The target is a DUF6455 family protein from unclassified Cognatishimia.

Target sequence: MPDRETLQKHVYLFDTMSEKLGHDMQQHTLDGDVSIDALTNAVVRCSQCGHADDCAAKLNAARNLSQPPAYCQNKALFKTL

Starting nanobody, numbered sequentially along the chain: QVQLVESGGGLVQAGGSLKVSCAASGRFWSLYHMAWFRQAPGKEREFVSGITSDGSTIYADSVKGRFTISRDNTKNTVSLQMDSLKPEDTAVYYCAAIFVLYGLTSDSDDYDYWGQGTQVTVSS

Predicted structure:
């Protein structure tokens, strides 16, 4: 289990990646398109990524993204949405 | 980052009712279980009630049958309806959020985010 500080950081990164890719994950949850378990697993996968600093930099620089960075551990999830 | 803001506190007569609400800001509301804690002067912060992201509820024994927690994921709010209020319910009521992987707990140290609190005063 990641420590709480790491977990909070990666909730932010995953949320921001989702937004830049054009996904409203809260709305997807309400619509039944994604489960809470899927989101928690996605955050855990994100916390195990070795590229957090590069990811944060890309997210800060981009208004929108058409696809996640190649190293993103959540590429498969974003494709299902 | 989740920010929590409580509202609805006030002064009420014993036997009366009051509803406190907590508005959450942040896009990942669904990743958090929510809880209410309270703290009376000179006492430790104590667990009152919690609600999981999927709607399951837990109550402290001292409030069972009198308090009802509810959650509106469309509005990102959690509310605590408090009926049959007693002077011993007088406290600052705090909304708190915990990431779903850690589960609801009565230990305030386990919670990730906190509101500023809202005062509830129950007079005799």
């Amino acid at each position: 289990m990641p420590d709480r500080e790491t977990l909070q950081k990666h909730v932010y990164l995953f949320d921001t990646m989702s937004e830049k890719l054009g996904h409203d994950m809260q709305q997807h949850t309400l619509d039944g398109d994604v489960s809470i378990d899927a989101l928690t697993n996605a955050v855990v996968r994100c916390s195990q990524c070795g590229h957090a600093d590069d990811c944060a930099a890309k997210l800060n620089a981009a208004r929108n993204l058409s696809q996640p960075p190649a190293y993103c551990q959540n590429k498969a999830l974003f494709k299902t949405l | 980052q989740v920010q929590l803001v409580e509202s609805g506190g006030g002064l009420v007569q014993a036997g009366g009712s009051l509803k406190v609400s907590c508005a959450a800001s942040g896009r990942f509301w669904s990743l958090y279980h929510m809880a209410w804690f309270r703290q009376a002067p000179g006492k430790e912060r104590e667990f009152v009630s919690g609600i999981t992201s999927d709607g399951s509820t837990i109550y402290a024994d001292s409030v069972k049958g009198r308090f009802t927690i509810s959650r509106d994921n469309t509005k990102n709010t959690v509310s605590l309806q408090m009926d049959s209020l007693k002077p011993e319910d007088t406290a600052v009521y705090y909304c708190a959020a915990i990431f779903v992987l850690y589960g609801l707990t009565s230990d305030s140290d386990d919670y990730d985010y906190w509101g500023q609190g809202t005062q509830v005063t129950v007079s005799s």

All structures and binding effects described here are computed predictions, not laboratory measurements.

## Positions 28 and 112

The binder's CDR1 residue Phe28 rests against target Val11, Phe14, Asp15 and Met25, while its CDR3 residue Asp112 forms a salt bridge with target Arg4. What do Phe28Trp and Asp112Ser do?

Result: The modelled interface deteriorates. No reliable pose emerges, so contacts cannot show which swap is responsible.

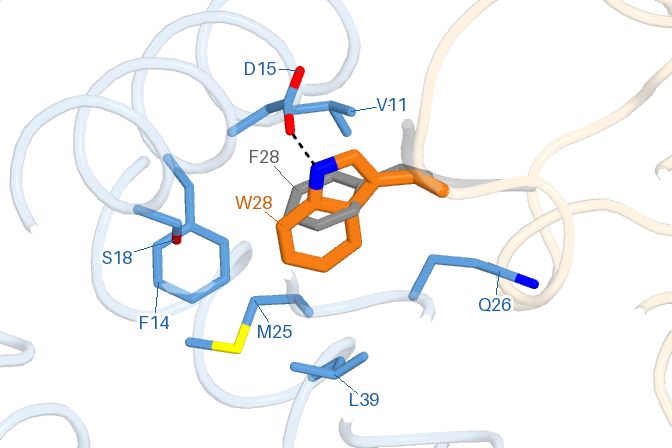
Phe28Trp near target Val11, Phe14, Asp15 and Met25, with old side chains gray, new ones orange and target residues blue. Throughout, dashed lines are the polar contacts of just the one model drawn; the text counts only contacts that most of the models share.

## Positions 53 and 102

In CDR2, Ser53 grazes target Ile36. In CDR3, Tyr102 lies against target Arg4 and Leu7 and hydrogen-bonds to the Pro2 backbone. How do Ser53Leu and Tyr102Lys fare?

Result: Predicted binding is about unchanged. The pose shifts and Leu53 reaches target Gln26 and Thr29, perhaps offsetting lost Phe28 contacts and the positive Lys102 beside target Arg4.

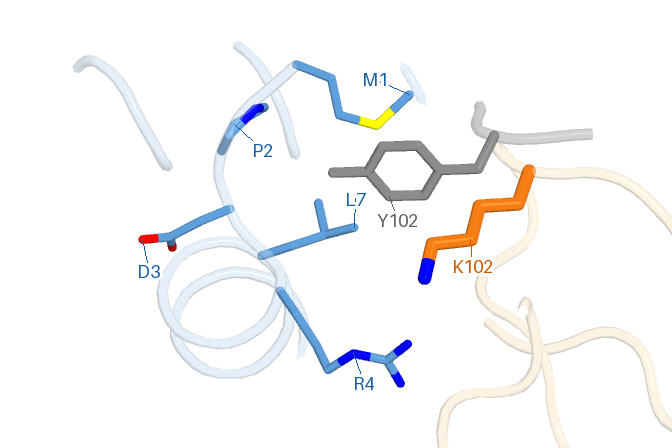
Tyr102Lys near target Pro2, Arg4 and Leu7.

## Positions 27 and 112

CDR1's Arg27 makes salt bridges with target Asp15 and Glu19. What if Arg27Lys comes with Asp112Phe, which removes the charge facing target Arg4?

Result: The modelled interface holds level. Lys27 keeps only the bridge to target Asp15. Phe112 spreads over target Arg4, Leu7 and Gln8, so packing may compensate for lost charge pairs.

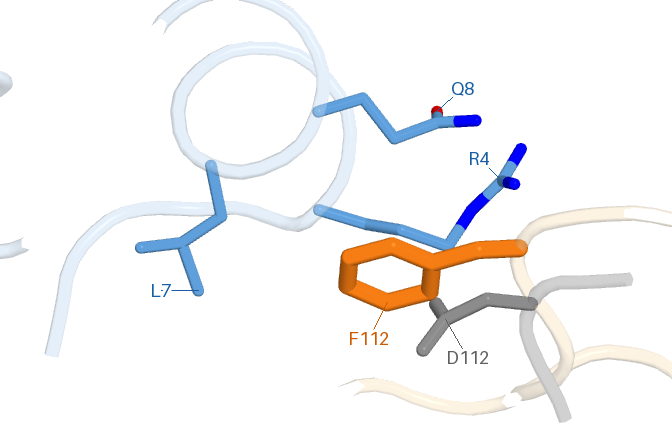
Asp112Phe near target Arg4, Leu7 and Gln8.

## Positions 102 and 110

Tyr102 hydrogen-bonds to the backbone of target Pro2, and CDR3's Asp110 has a backbone hydrogen bond with target Arg4. Do Tyr102Phe and Asp110Glu matter?

Result: The prediction hardly moves. Phe102 loses its hydrogen bond but still covers target Arg4 and Leu7. The longer Glu110 adds a salt bridge to that arginine, possibly an even trade.

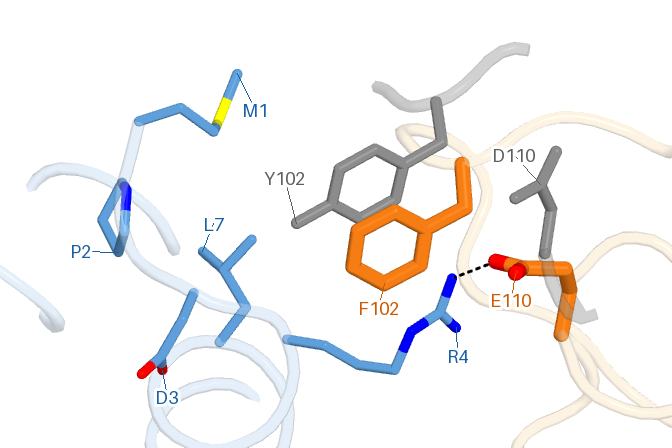
Tyr102Phe and Asp110Glu near target Pro2, Arg4 and Leu7.

## Positions 28 and 98

Phe28 sits by target Val11, Phe14, Asp15 and Met25, while CDR3's Ile98 only brushes target Arg4. What follows from Phe28Trp with Ile98Thr?

Result: The variant is predicted to bind about as well. Trp28 gives up target Val11 but hydrogen-bonds to Asp15, and Thr98 stays peripheral. Tryptophan can apparently fit, casting suspicion on Asp112Ser in the earlier pairing.

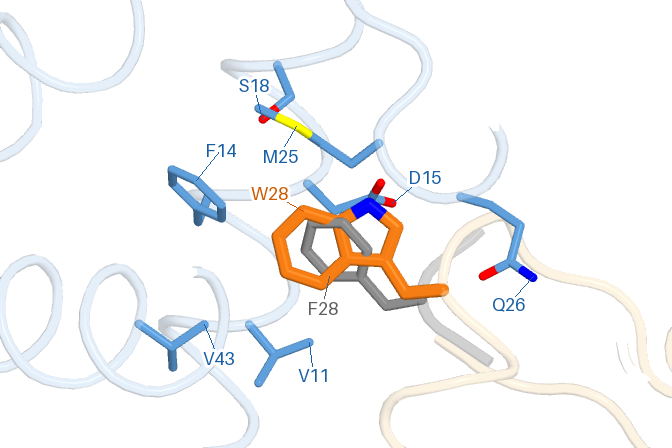
Phe28Trp near target Val11, Phe14, Asp15 and Met25.

## Positions 30 and 102

CDR1's Ser30 hydrogen-bonds to target Gln26 and touches Thr29. What happens when Ser30Ile joins Tyr102Phe, at the ring covering target Arg4 and Leu7?

Result: The modelled interface improves, and this becomes the working design. Ile30 trades hydrogen bonds for packing against target Thr29 and Ile36, while Phe102 keeps the ring contacts. Burying more nonpolar surface at position 30 is a likely reason, though neither swap is tested alone.

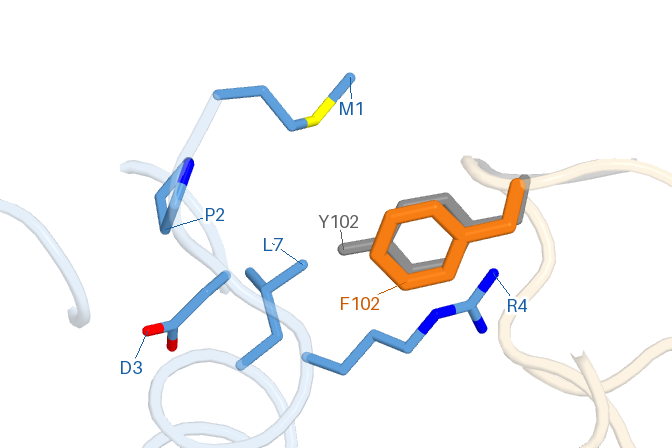
Tyr102Phe near target Pro2, Arg4 and Leu7.

## Positions 27 and 101

Arg27 pairs with target Asp15 and Glu19, and CDR3's Leu101 contacts target Met1 and Thr40. Where do Arg27Tyr and Leu101Ile lead?

Result: Predicted binding stays much the same. Ile101 retains only target Met1. Tyr27 lies against target Val11 and Tyr12, where aromatic packing may substitute for the salt bridges.

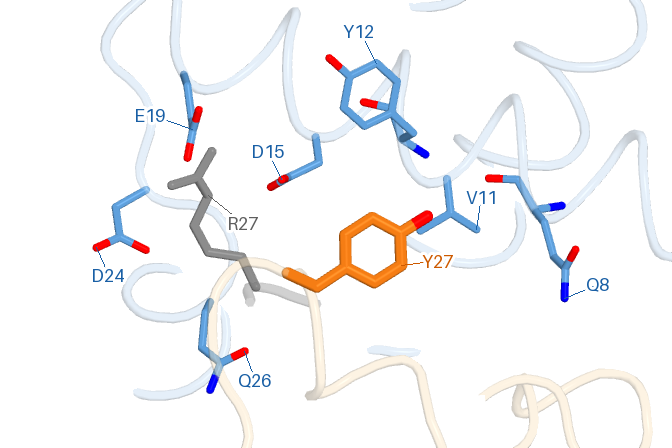
Arg27Tyr near target Val11, Tyr12, Asp15 and Glu19.

## Position 99

CDR3's Phe99 meets a nonpolar patch of target Leu7, Val11 and Val43. What does the more polar ring of Phe99His do there?

Result: The modelled interface is comparable. His99 touches only target Val11, while Ile30 gains target Gln26 and Leu30. Broad packing from position 99 seems dispensable.

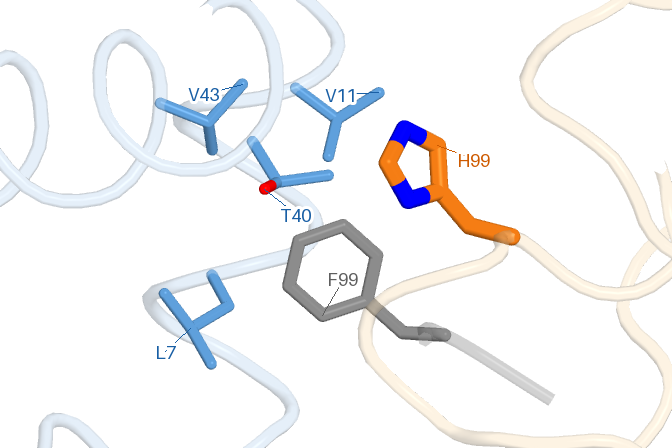
Phe99His near target Leu7, Val11 and Val43.

## Positions 53 and 101

Ser53 skims target Ile36, and Leu101 touches target Met1 and Thr40. How does the prediction respond to Ser53Ala and Leu101Phe?

Result: It barely changes. Ala53 stays marginal, and Phe101 adds target Leu7, Val43 and Val44. Phe99 loses target Val43, so the two rings may simply be sharing one patch.

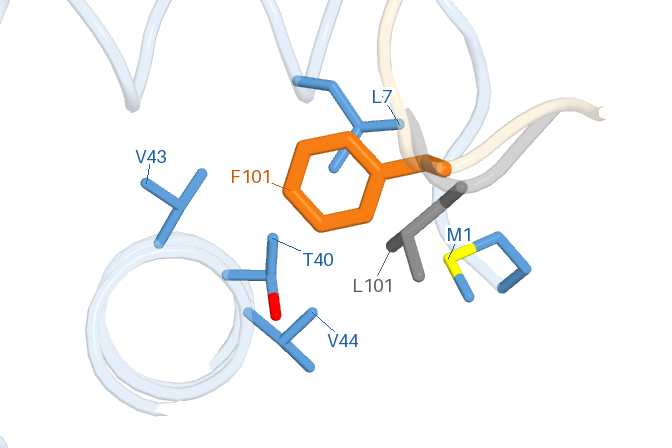
Leu101Phe near target Leu7, Thr40, Val43 and Val44.

## Positions 98 and 112

Ile98 lies at the edge of target Arg4, while Asp112 bridges to that arginine and hydrogen-bonds to target Gln8. What about Ile98Arg with Asp112Asn?

Result: This variant is predicted to bind worse. Asn112 hydrogen-bonds to both target residues but carries no charge, and Arg98 brings a positive charge near target Arg4. Replacing attraction with repulsion is the probable cost.

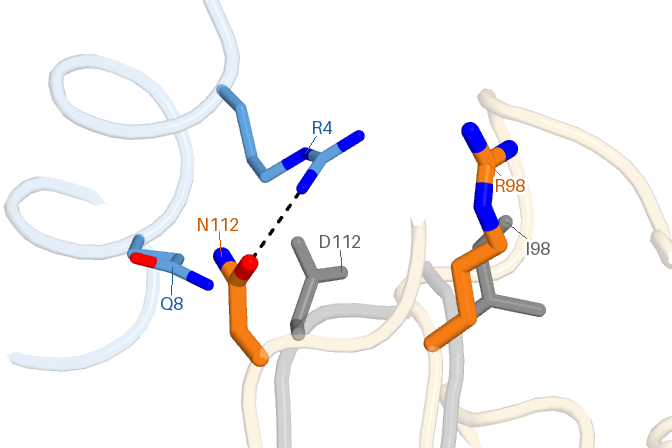
Asp112Asn and Ile98Arg near target Arg4 and Gln8.

## Positions 29 and 110

CDR1's Trp29 and CDR3's Asp110 make backbone hydrogen bonds with target Gln26 and Arg4, respectively. Do Trp29Phe and Asp110Glu make a difference?

Result: Little changes in predicted binding. Both bonds survive, as backbone bonds often do. Glu110 again forms a salt bridge with target Arg4 without evident benefit.

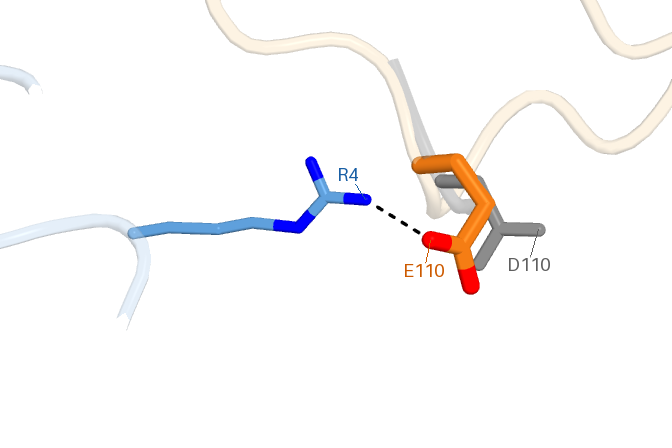
Asp110Glu beside target Arg4.

## Position 28

Phe28 contacts target Val11, Phe14, Asp15 and Met25. What does Phe28Leu do on its own?

Result: The variant is predicted to bind better and becomes the working design. Leu28 keeps those partners, and both it and Ile30 gain target Gln26. A smaller, more flexible hydrophobic side chain probably lets CDR1 settle more snugly.

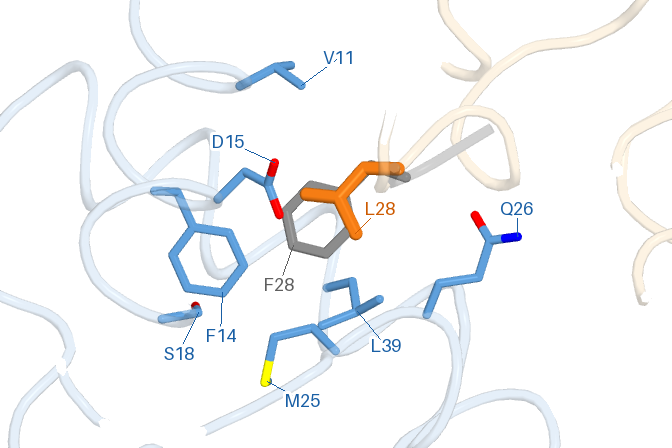
Phe28Leu near target Val11, Phe14, Asp15, Met25 and Gln26.

## Positions 32 and 112

CDR1's Tyr32 grazes target Val11, and Asp112 engages target Arg4 and Gln8. How do Tyr32Ile and Asp112Phe fare?

Result: The modelled interface deteriorates sharply. Ile32 finds no stable partner, Phe112 packs without a salt bridge, and Leu28 loses target Phe14, Met25 and Gln26. Asp112Phe was tolerated in another setting, so the missing tyrosine is suspect; it may support CDR1.

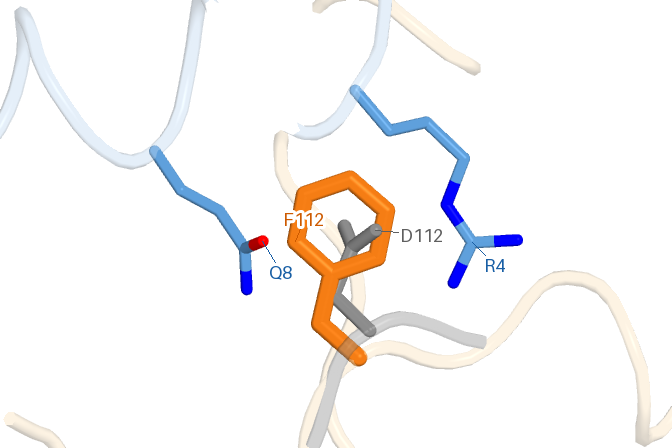
Asp112Phe near target Arg4 and Gln8.

## Positions 28 and 110

Leu28 sits among target Val11, Phe14, Asp15, Met25 and Gln26, and Asp110 has its backbone bond with target Arg4. What comes of Leu28Ala and Asp110Met?

Result: Predicted binding is worse. Met110 keeps the bond and leans on the arginine, but Ala28 reaches only target Asp15. A methyl group probably leaves this site underfilled.

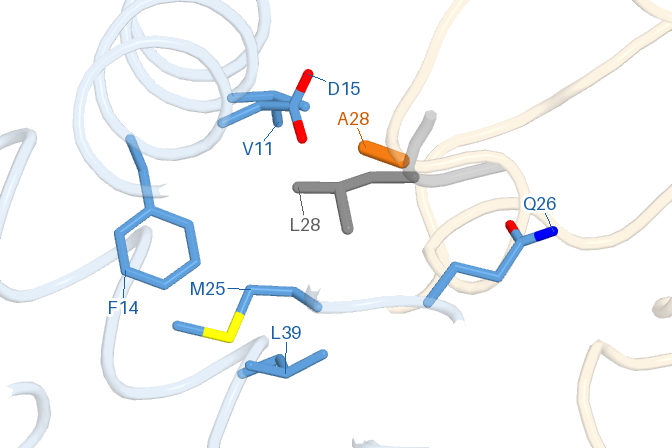
Leu28Ala near target Val11, Phe14, Asp15 and Met25.

## Positions 29 and 99

Trp29 bonds through its backbone to target Gln26, and Phe99 covers target Leu7, Val11, Thr40 and Val43. What do Trp29Val and Phe99Ile bring?

Result: The modelled interface improves, and both swaps enter the working design. Val29 keeps the bond, while Ile99 touches only target Leu7. Elsewhere, Arg27 gains target Tyr12, Ile30 gains target Leu30, and Tyr32 hydrogen-bonds to target Gln8. Shedding bulk may let these neighbours approach, but the credit cannot be divided.

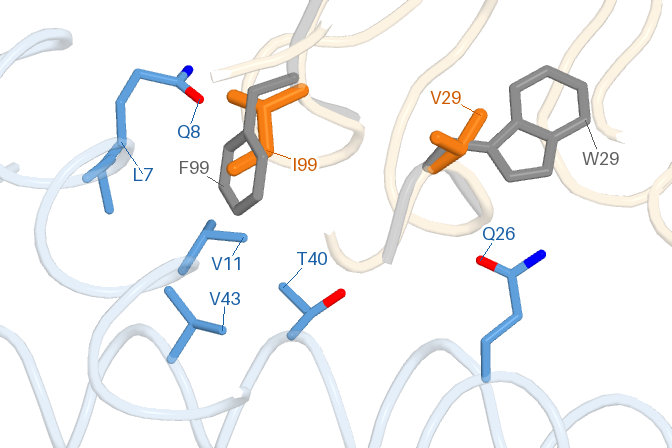
Phe99Ile and Trp29Val near target Leu7, Val11 and Gln26.

## Positions 27 and 32

Arg27 bridges to target Asp15 and Glu19 and lies along Tyr12 and Thr16. Tyr32 hydrogen-bonds to target Gln8. What is the effect of Arg27Asn with Tyr32Ala?

Result: The variant is predicted to bind far worse. Asn27 hydrogen-bonds to target Asp15, Met25 and Gln26, but Ala32 has no steady partner, and Leu28 and Val29 lose target Gln26. Since position 27 accepted other swaps, suspicion again falls on losing Tyr32.

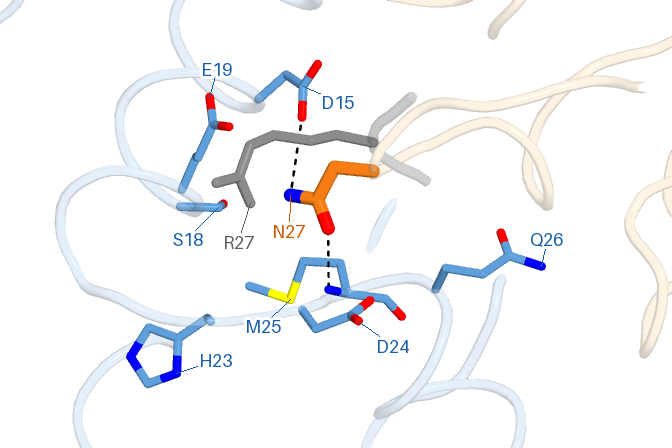
Arg27Asn near target Asp15, Glu19, Met25 and Gln26, with the old binder overlaid on the new pose.

## Positions 30 and 101

Ile30 contacts target Gln26, Thr29, Leu30 and Ile36, while Leu101 meets target Leu7, Thr40 and Val44. How do Ile30Thr and Leu101Ile compare?

Result: The modelled interface deteriorates greatly. Thr30 retains only target Gln26, and Ile101 exchanges target Val44 for Met1. Leu101Ile was tolerated before, so lost hydrophobic packing at position 30 is the likelier cause.

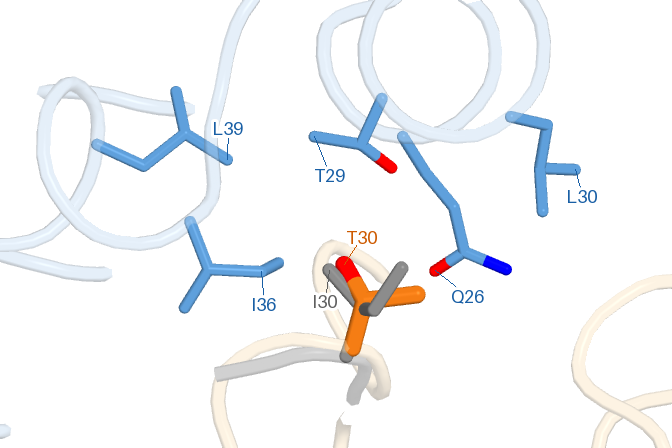
Ile30Thr near target Gln26, Thr29, Leu30 and Ile36.

## Positions 101 and 102

Leu101 touches target Leu7, Thr40 and Val44, and Phe102 covers target Arg4 and Leu7. What happens with Leu101Ile and Phe102Thr?

Result: Predicted binding is about equal, so the working design stands. Ile101 loses target Val44, and Thr102 scarcely reaches target Arg4. This part of CDR3 seems forgiving.

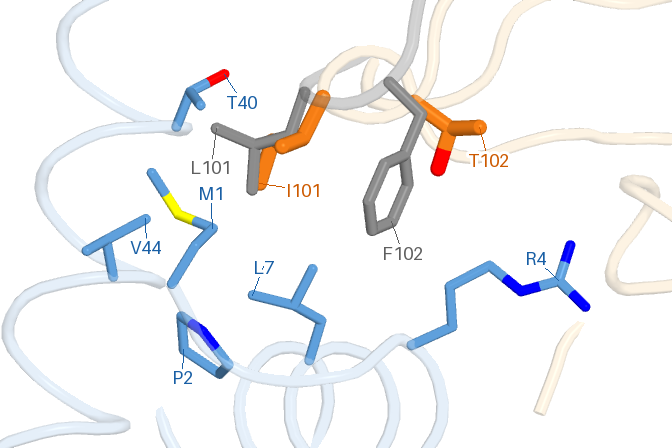
Leu101Ile and Phe102Thr near target Arg4, Leu7, Thr40 and Val44.

## What the predictions favor

The best design carries Phe28Leu, Trp29Val, Ser30Ile, Phe99Ile and Tyr102Phe. It has a confidently modelled interface and is predicted to bind far better than the start.

Final sequence: QVQLVESGGGLVQAGGSLKVSCAASGRLVILYHMAWFRQAPGKEREFVSGITSDGSTIYADSVKGRFTISRDNTKNTVSLQMDSLKPEDTAVYYCAAIIVLFGLTSDSDDYDYWGQGTQVTVSS

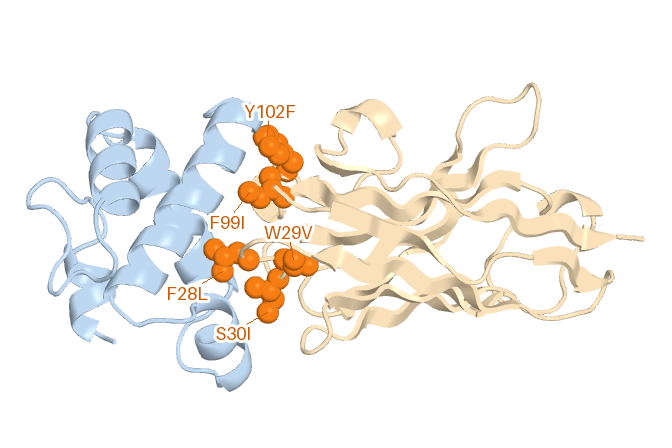
The final complex, with the target pale blue, the binder pale orange and changed side chains as orange spheres.

Against this largely helical surface, the predictions favor a well-fitted CDR1: leucine at 28 by target Val11, Phe14 and Met25, isoleucine at 30 by target Thr29, Leu30 and Ile36, and backbone hydrogen bonds to target Gln26. They also favor keeping Tyr32 by target Gln8, although it was never changed alone. Arg27 complements target Asp15 and Glu19, but lysine or tyrosine can serve.

Valine at 29 and isoleucine at 99 are favored as a pair. Positions 101 and 102, near target Leu7, tolerate variety, while Asp110 and Asp112 suit the positive target Arg4. The predictions argue against shrinking position 28 to alanine, making position 30 small and polar, or adding positive charge near target Arg4 while removing the acid at 112.